Editing a minibinder against flavodoxin

The target is flavodoxin from the Terrabacteria group: MNVLVTTASKHGATAEIGEAIAKVLNARGHATVVMAPEEVEHVDNVDAVIIGSAVYAGHWLKSAKQLIERCQAGLVGIPVWTFSSGPIGDPPKPDEDPVDVADILTAVNTTEHRLFAGKLDVDKLGFAERAIIKALRAPSGDFRDWEAIKSWANEIGAALAG

Starting binder: SEKEKYNEAKEIFDRLKANPDNYNRGDADRALELMEEVEETVEDEELKEKLAELFVDYFKFQRLFYKYYYFFI

Predicted complex (target, then binder):
């Protein structure tokens, strides 16, 4: 299967999740390419797409939503899996889907969405982002569950084989 | 200019706060976009302080509509 994994990421943590998913799919024999959302112009020769986004202020990043608008006609005709990354803390919070998800799932004709915990790396934040973290008392650290991510990627790979 | 972008973002945000029952996501996104553009280039320390305060107020306001405010990933 020719698979596209595309992830919108502000500081790289969500992009790393996308790369881990692609690694699993490639190991299973699916020809999987990772592309930034801005680079995806069409999905004409793609058998399946995984679209992920970091969540910012409760919503998916603009570049992911623009990709969906740009490629909607192609996306509705092929299998699509989606994921969000953003919950932090132990246990990660929030544990609710982002507000955009219902509309996104409808727009690309899928029921597949997973919410994965994220990573907050204070060394990558700008001065305003640091002010926000301080004011909200947000926990820093890497809360990503790599076994859950790999398990999900294996589920996708099995579905594509079948 | 940076100050003009800041003022535009502040005006948008103030309108959102003044009329929360008519919250407009497009206006909120536009304000955030302007704030992020200023953040990338701003050097004036007074404007940096004002911008940081606007970011904090923006995210605190957003949680009134979304039970959700942690990510910089």
């Amino acid at each position: 299967m020719n698979v596209l994994v595309t992830t919108a990421s502000k500081h790289g943590a969500t992009a790393e999740i996308g790369e881990a998913i692609a690694k699993v799919l490639n190991a299973r024999g699916h020809a999987t390419v990772v592309m930034a959302p801005e680079e995806v112009e069409h999905v004409d020769n793609v058998d399946a797409v995984i679209i992920g986004s970091a969540v910012y202020a409760g919503h998916w990043l603009k570049s992911a939503k623009q990709l969906i608008e740009r490629c909607q006609a192609g996306l509705v005709g092929i299998p699509v899996w989606t994921f969000s990354s953003g919950p932090i803390g132990d246990p990660p919070k929030p544990d609710e889907d982002p507000v955009d998800v219902a509309d996104i799932l409808t727009a690309v004709n899928t029921t597949e969405h997973r919410l994965f915990a994220g990573k907050l790396d204070v060394d990558k934040l700008g001065f305003a982002e640091r002010a926000i973290i301080k004011a909200l008392r947000a926990p820093s650290g890497d809360f990503r569950d790599w076994e859950a991510i790999k398990s999900w990627a294996n589920e996708i790979g099995a579905a594509l084989a079948g | 200019s940076e100050k003009e972008k800041y003022n535009e973002a502040k005006e948008i945000f103030d309108r959102l706060k003044a009329n929360p029952d008519n919250y407009n996501r497009g206006d909120a996104d536009r304000a955030l976009e302007l704030m992020e553009e200023v953040e990338e280039t701003v050097e004036d320390e007074e404007l940096k302080e004002k911008l940081a305060e606007l970011f904090v107020d923006y995210f605190k306001f957003q949680r009134l509509f979304y039970k959700y405010y942690y990510f910089f990933i």

None of these binders has been made or tested; all structures and binding effects are predictions.

The first candidate, p.Glu39Lys + p.Phe55Val, is predicted to bind far more loosely than the starting design. Originally, binder Glu39 rests against target Phe127 and Ala128, and binder Phe55 against target Ala128 and Ile132. The edited binder cannot be placed reliably, so neither edit can be singled out.

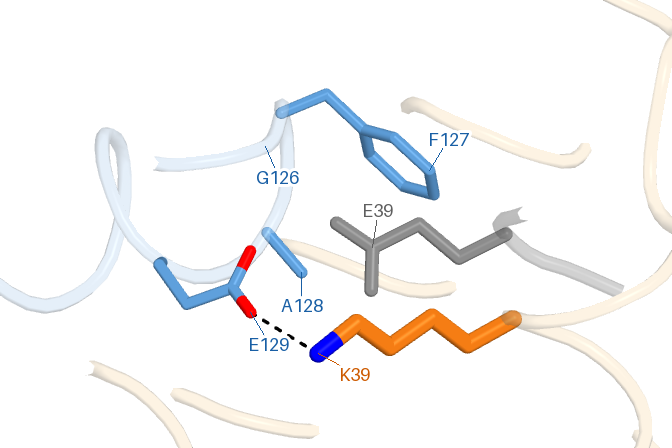
The p.Glu39Lys edit, with the old side chain gray, the new one orange, and target Phe127, Ala128 and Glu129 blue. These views use one predicted model apiece and draw its polar contacts as dashes; only those that persist from model to model count as bonds in the text.

With p.Glu36Gln + p.Glu39Leu, binding drops sharply, per model, and no dependable complex emerges. Binder Glu36 normally forms a salt bridge with target Lys10 and a hydrogen bond with target Tyr56. Neutral glutamine cannot keep that charge pairing, which may contribute.

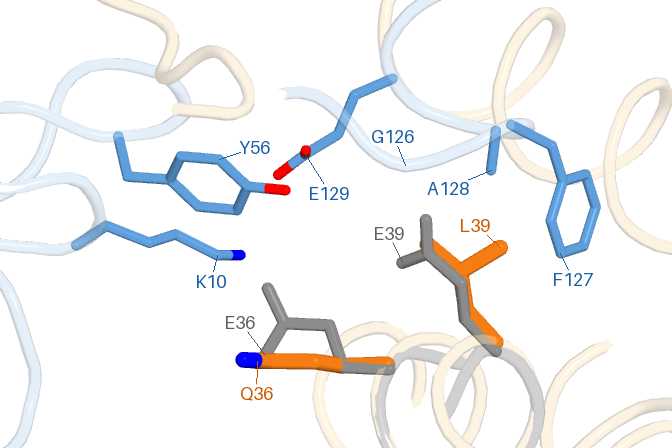
Edits p.Glu36Gln + p.Glu39Leu, overlaid on the earlier pose, with target Lys10, Tyr56 and Phe127.

The call for p.Lys67Arg + p.Phe72Tyr is that predicted binding is flat. Binder Phe72 nestles among target Tyr56, Leu125, Glu129, Ile132 and Ile133, whereas tyrosine only grazes target Val55. Binder position 67 loses a faint contact with target Pro94. The contacts do not explain why these losses are tolerated.

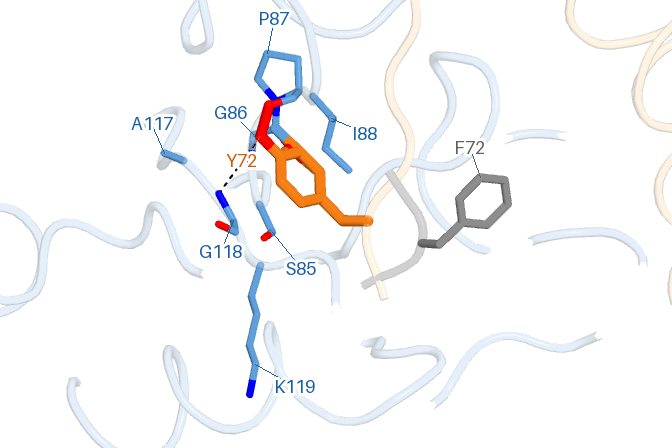
Edit p.Phe72Tyr with target Ser85, Pro87 and Lys119.

From what the model says, p.Arg25Val + p.Tyr69Lys + p.Ile73Phe likely has little effect on binding. Binder Val25 touches target His59 without arginine's hydrogen bond, binder position 69 stays unengaged, and the terminal residue loses its hold, including backbone bonds to target Ser9 and Lys10. New hydrogen bonds from binder Tyr23 and Asp29 to target His59 may compensate.

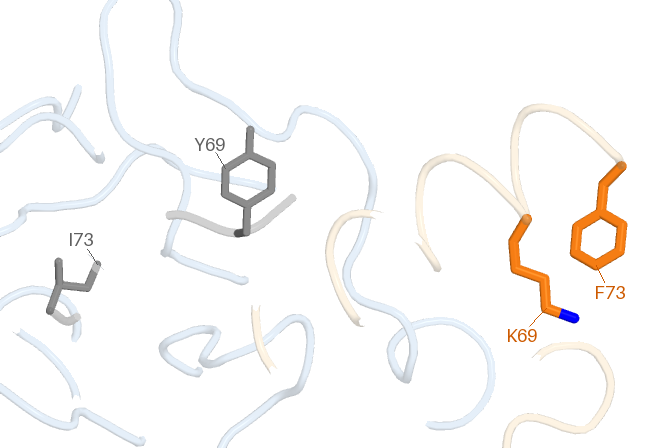
Edits p.Tyr69Lys + p.Ile73Phe, with the old binder overlaid on the new pose.

Relative to the running best, p.Lys48Glu + p.Tyr70Phe is predicted to give a looser binder. Binder position 48 meets target Phe127 with either charge, while the ring at binder position 70 moves from target Leu136 to Pro87. Either the charge reversal or the missing hydroxyl could be responsible.

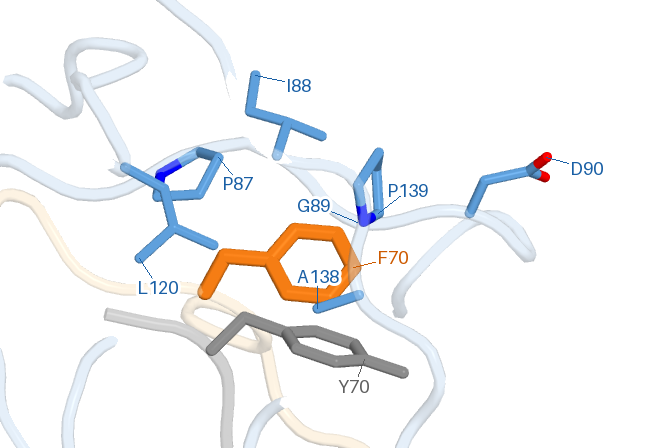
Edit p.Tyr70Phe with target Pro87, Ile88 and Pro139.

With p.Tyr66Phe + p.Phe72Gln + p.Ile73Phe, binding holds steady, per model. Binder Phe66 stays on target Val99, and binder Gln72 pairs its backbone with that of target Val55. Binder Phe73 takes over target Leu125, Glu129 and Ile133, suggesting that a neighbouring ring can fill this largely hydrophobic patch. The starting design remains the running best.

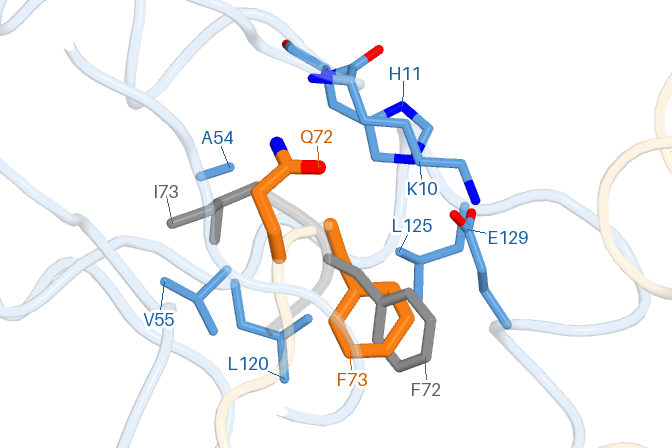
Edits p.Phe72Gln + p.Ile73Phe with target Lys10, Val55 and Leu125.

For p.Arg25Ile + p.Glu33Asp + p.Phe65Lys, the call is that predicted binding is up, making this the running best. Binder Arg25 sat near the like charge of target Lys65; Ile25 lies against target Asp100, plausibly relieving repulsion. Binder Tyr23 and Asp29 take over hydrogen bonding to target His59. Binder Asp33 preserves the salt bridge to target Lys62, and binder position 65 has no lasting contact before or after.

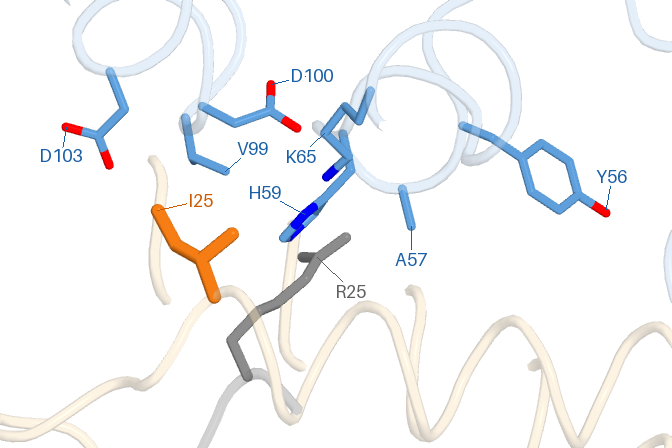
Edit p.Arg25Ile with target His59, Lys65 and Asp100.

According to the model, p.Gln62Glu + p.Tyr66Ser likely diminishes binding. Binder position 62 still meets target Ala57, but now brings a charge to that nonpolar side chain. Binder Ser66 gives up tyrosine's contact with target Val99 and merely brushes target Glu96. Both changes could be costly.

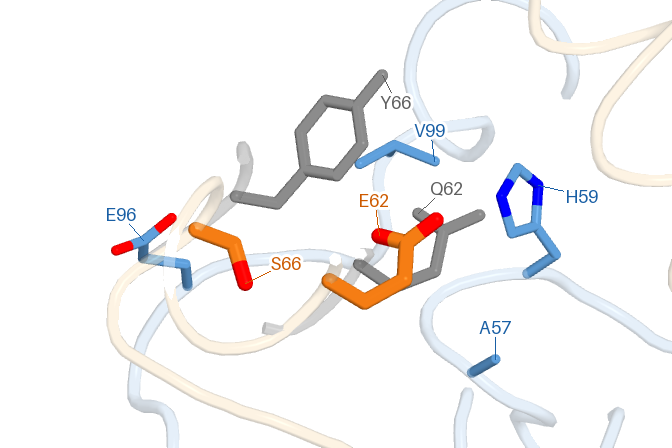
Edits p.Gln62Glu + p.Tyr66Ser with target Ala57, Glu96 and Val99.

The candidate p.Gln62Met + p.Phe72Gly is predicted to be a tighter binder and becomes the running best. Binder Met62 gives target Ala57 a nonpolar partner. Binder Phe72 has no stable contact in the previous running best, whereas Gly72 forms a backbone hydrogen bond with target Val55. Binder Phe71 gains target Ile132 and Ile133, perhaps because glycine lets the tail resettle.

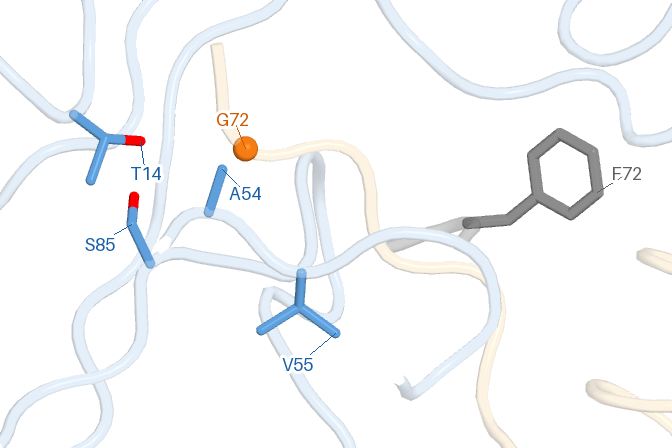
Edit p.Phe72Gly, the old binder overlaid on the new pose, with target Ala54 and Val55.

With p.Ile25Ser + p.Lys48Gly, binding drops, per model. Binder Ser25 hydrogen-bonds to target His59, Lys65 and Asp100, but binder Asp29 loses its bond to that histidine. Binder Gly48 retains little of lysine's contact with target Phe127 and may also destabilize its helix.

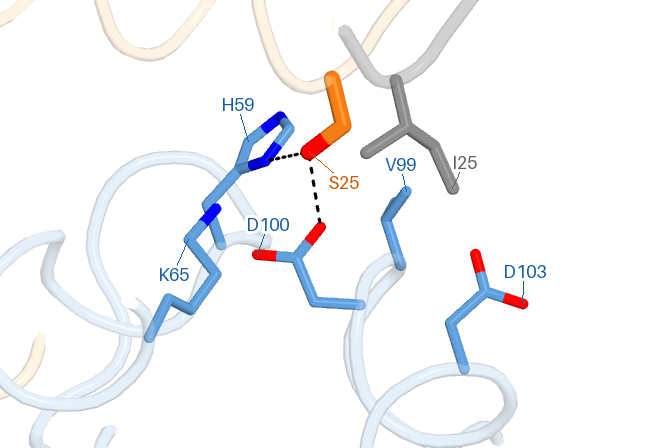
Edit p.Ile25Ser with target His59, Lys65 and Asp100.

The call for p.Ile25Asn + p.Arg63Met is that predicted binding is down. Binder Asn25 exchanges isoleucine's contact with target Asp100 for hydrogen bonds to target Asp103 and the Val99 backbone. Binder Met63 touches target Leu136 but cannot donate arginine's hydrogen bond to its backbone. The new polar bonds apparently fail to offset the losses.

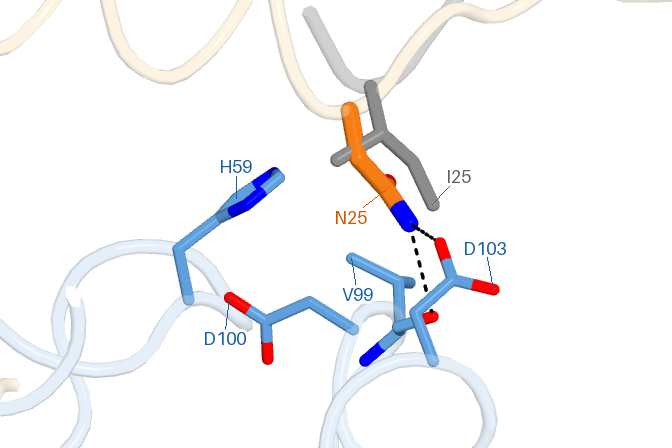
Edit p.Ile25Asn with target His59, Val99 and Asp103.

From what the model says, p.Ala52Asp + p.Tyr70Arg likely diminishes binding greatly, leaving the binder's placement uncertain. In the running best, binder Ala52 sits against target Phe127, and binder Tyr70 against target Val55, Gly86 and Pro87. Both edits bring charge to largely nonpolar surfaces, a plausible mismatch.

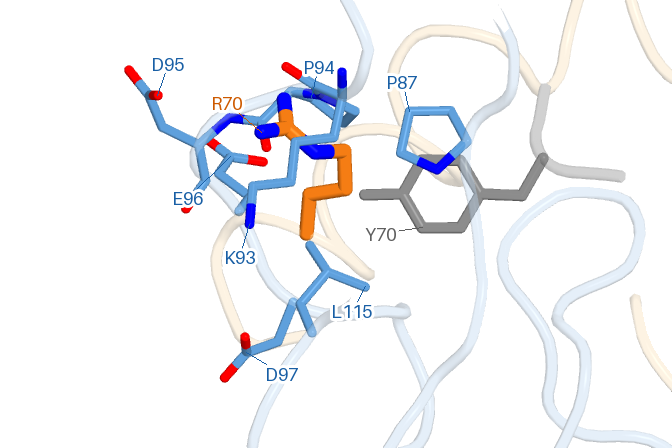
Edit p.Tyr70Arg, overlaid on the earlier pose, with target Pro87, Pro94 and Glu96.

The pair p.Phe55His + p.Ile73Gln is predicted to make a tighter binder and is carried forward as the running best. Binder His55 keeps a ring against target Ala128 and Ile132, while binder Leu32 picks up target Tyr56. Binder Gln73, like isoleucine, bonds through its backbone to the target loop beginning at Ser9, and adds a hydrogen bond to the backbone of target Asp121. That extra anchor may help, though neither edit is tested alone.

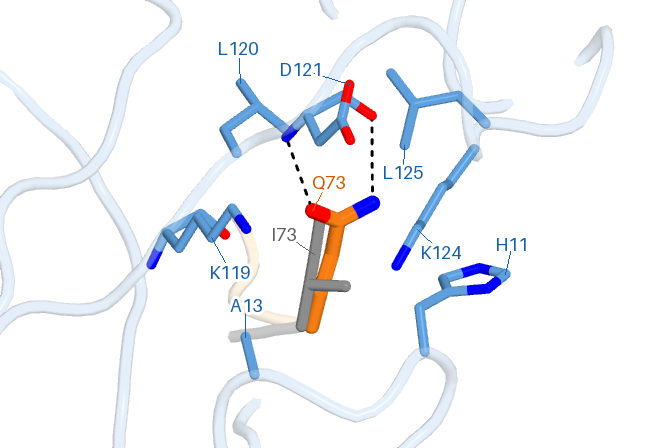
Edit p.Ile73Gln with target His11, Leu120 and Asp121.

With p.Glu39Trp + p.Lys48Phe, binding drops steeply, per model. Both new rings reach the target, but binder Glu39's hydrogen bonds to the backbone of target Phe127 and Ala128 disappear. Binder Val42, Leu51 and Ala52 all lose target Phe127, suggesting that the added bulk disrupts their fit around it.

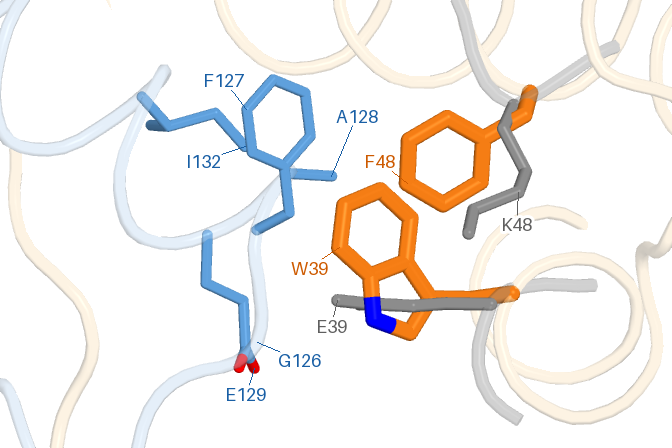
Edits p.Glu39Trp + p.Lys48Phe with target Phe127, Ala128 and Ile132.

For p.Leu32Tyr + p.Phe59Ala, the call is that predicted binding is far down. Binder Tyr32 lacks leucine's contact with target His59. Binder Ala59 keeps target Ile132 but no longer reaches target Tyr56 or Ala57, and binder Met62 also leaves Ala57. Removing the ring probably leaves a gap in the interface.

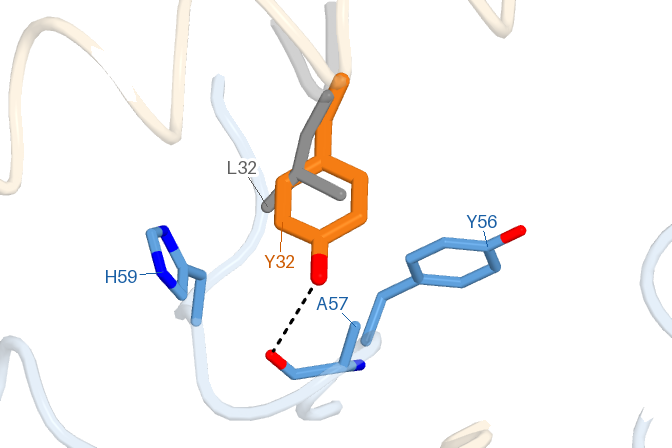
Edit p.Leu32Tyr with target Tyr56, Ala57 and His59.

By the model's account, p.Leu32Tyr + p.Tyr68Asn likely weakens binding greatly. Binder Tyr32 holds target Tyr56 but loses Ala57 and His59. Binder Asn68 finds hydrogen bonds to the backbone of target Asp97 and Val99, yet gives up tyrosine's contacts with target Val55, Pro87, Pro94 and Glu96. Broad ring coverage may matter more here, though the other edit could share the blame.

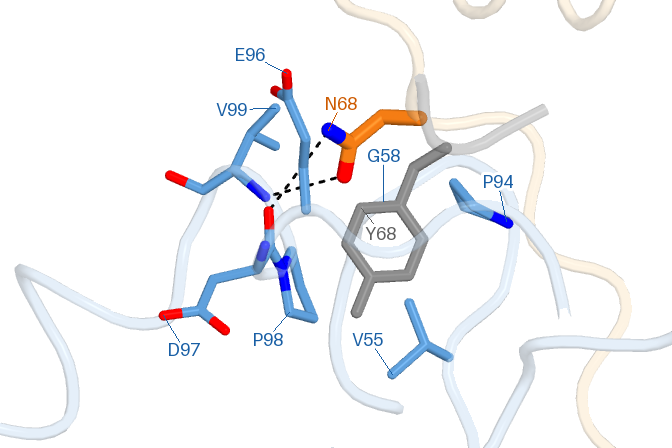
Edit p.Tyr68Asn with target Val55, Pro94, Asp97 and Val99.

The best design overall carries p.Arg25Ile + p.Glu33Asp + p.Phe55His + p.Gln62Met + p.Phe65Lys + p.Phe72Gly + p.Ile73Gln. It is predicted to bind far better than the start, with a confidently modelled interface.

Final binder: SEKEKYNEAKEIFDRLKANPDNYNIGDADRALDLMEEVEETVEDEELKEKLAELHVDYFKFMRLKYKYYYFGQ

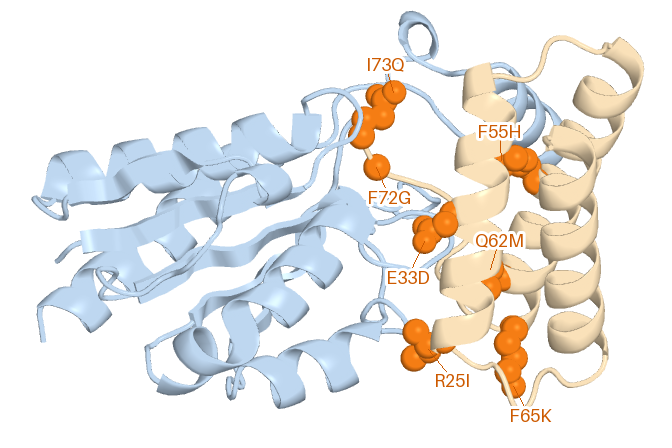
The whole final complex, target pale blue and binder pale orange, with side chains that differ from the start as orange spheres.

Because every candidate combines edits, the preferences at single positions are inferences. Along the binder's helices, the predictions favor Glu36 opposite target Lys10 and Glu39 against the backbone of target Phe127 and Ala128. They favor enclosing target Phe127 with binder Val42, Lys48, Leu51 and Ala52, and covering the target's Tyr56 and Ala57 with nonpolar binder Leu32, Phe59 and Met62. Isoleucine suits binder position 25, leaving binder Tyr23 and Asp29 to hydrogen-bond to target His59.

In the binder's tail, the predictions favor Tyr68 and Tyr70 on the target's proline-bearing loops and an aromatic ring, here Phe71, against target Leu125 and Ile133. Flexible binder Gly72 and polar Gln73 then supply hydrogen bonds to the target backbone.

The predictions argue against replacing binder Glu39 or Lys48, putting acids at binder positions 52 or 62, enlarging binder Leu32 to tyrosine, or removing the rings of binder Phe59, Tyr66, Tyr68 or Tyr70. They also disfavor trading well-fitted nonpolar contact for small polar side chains, even when those form new hydrogen bonds.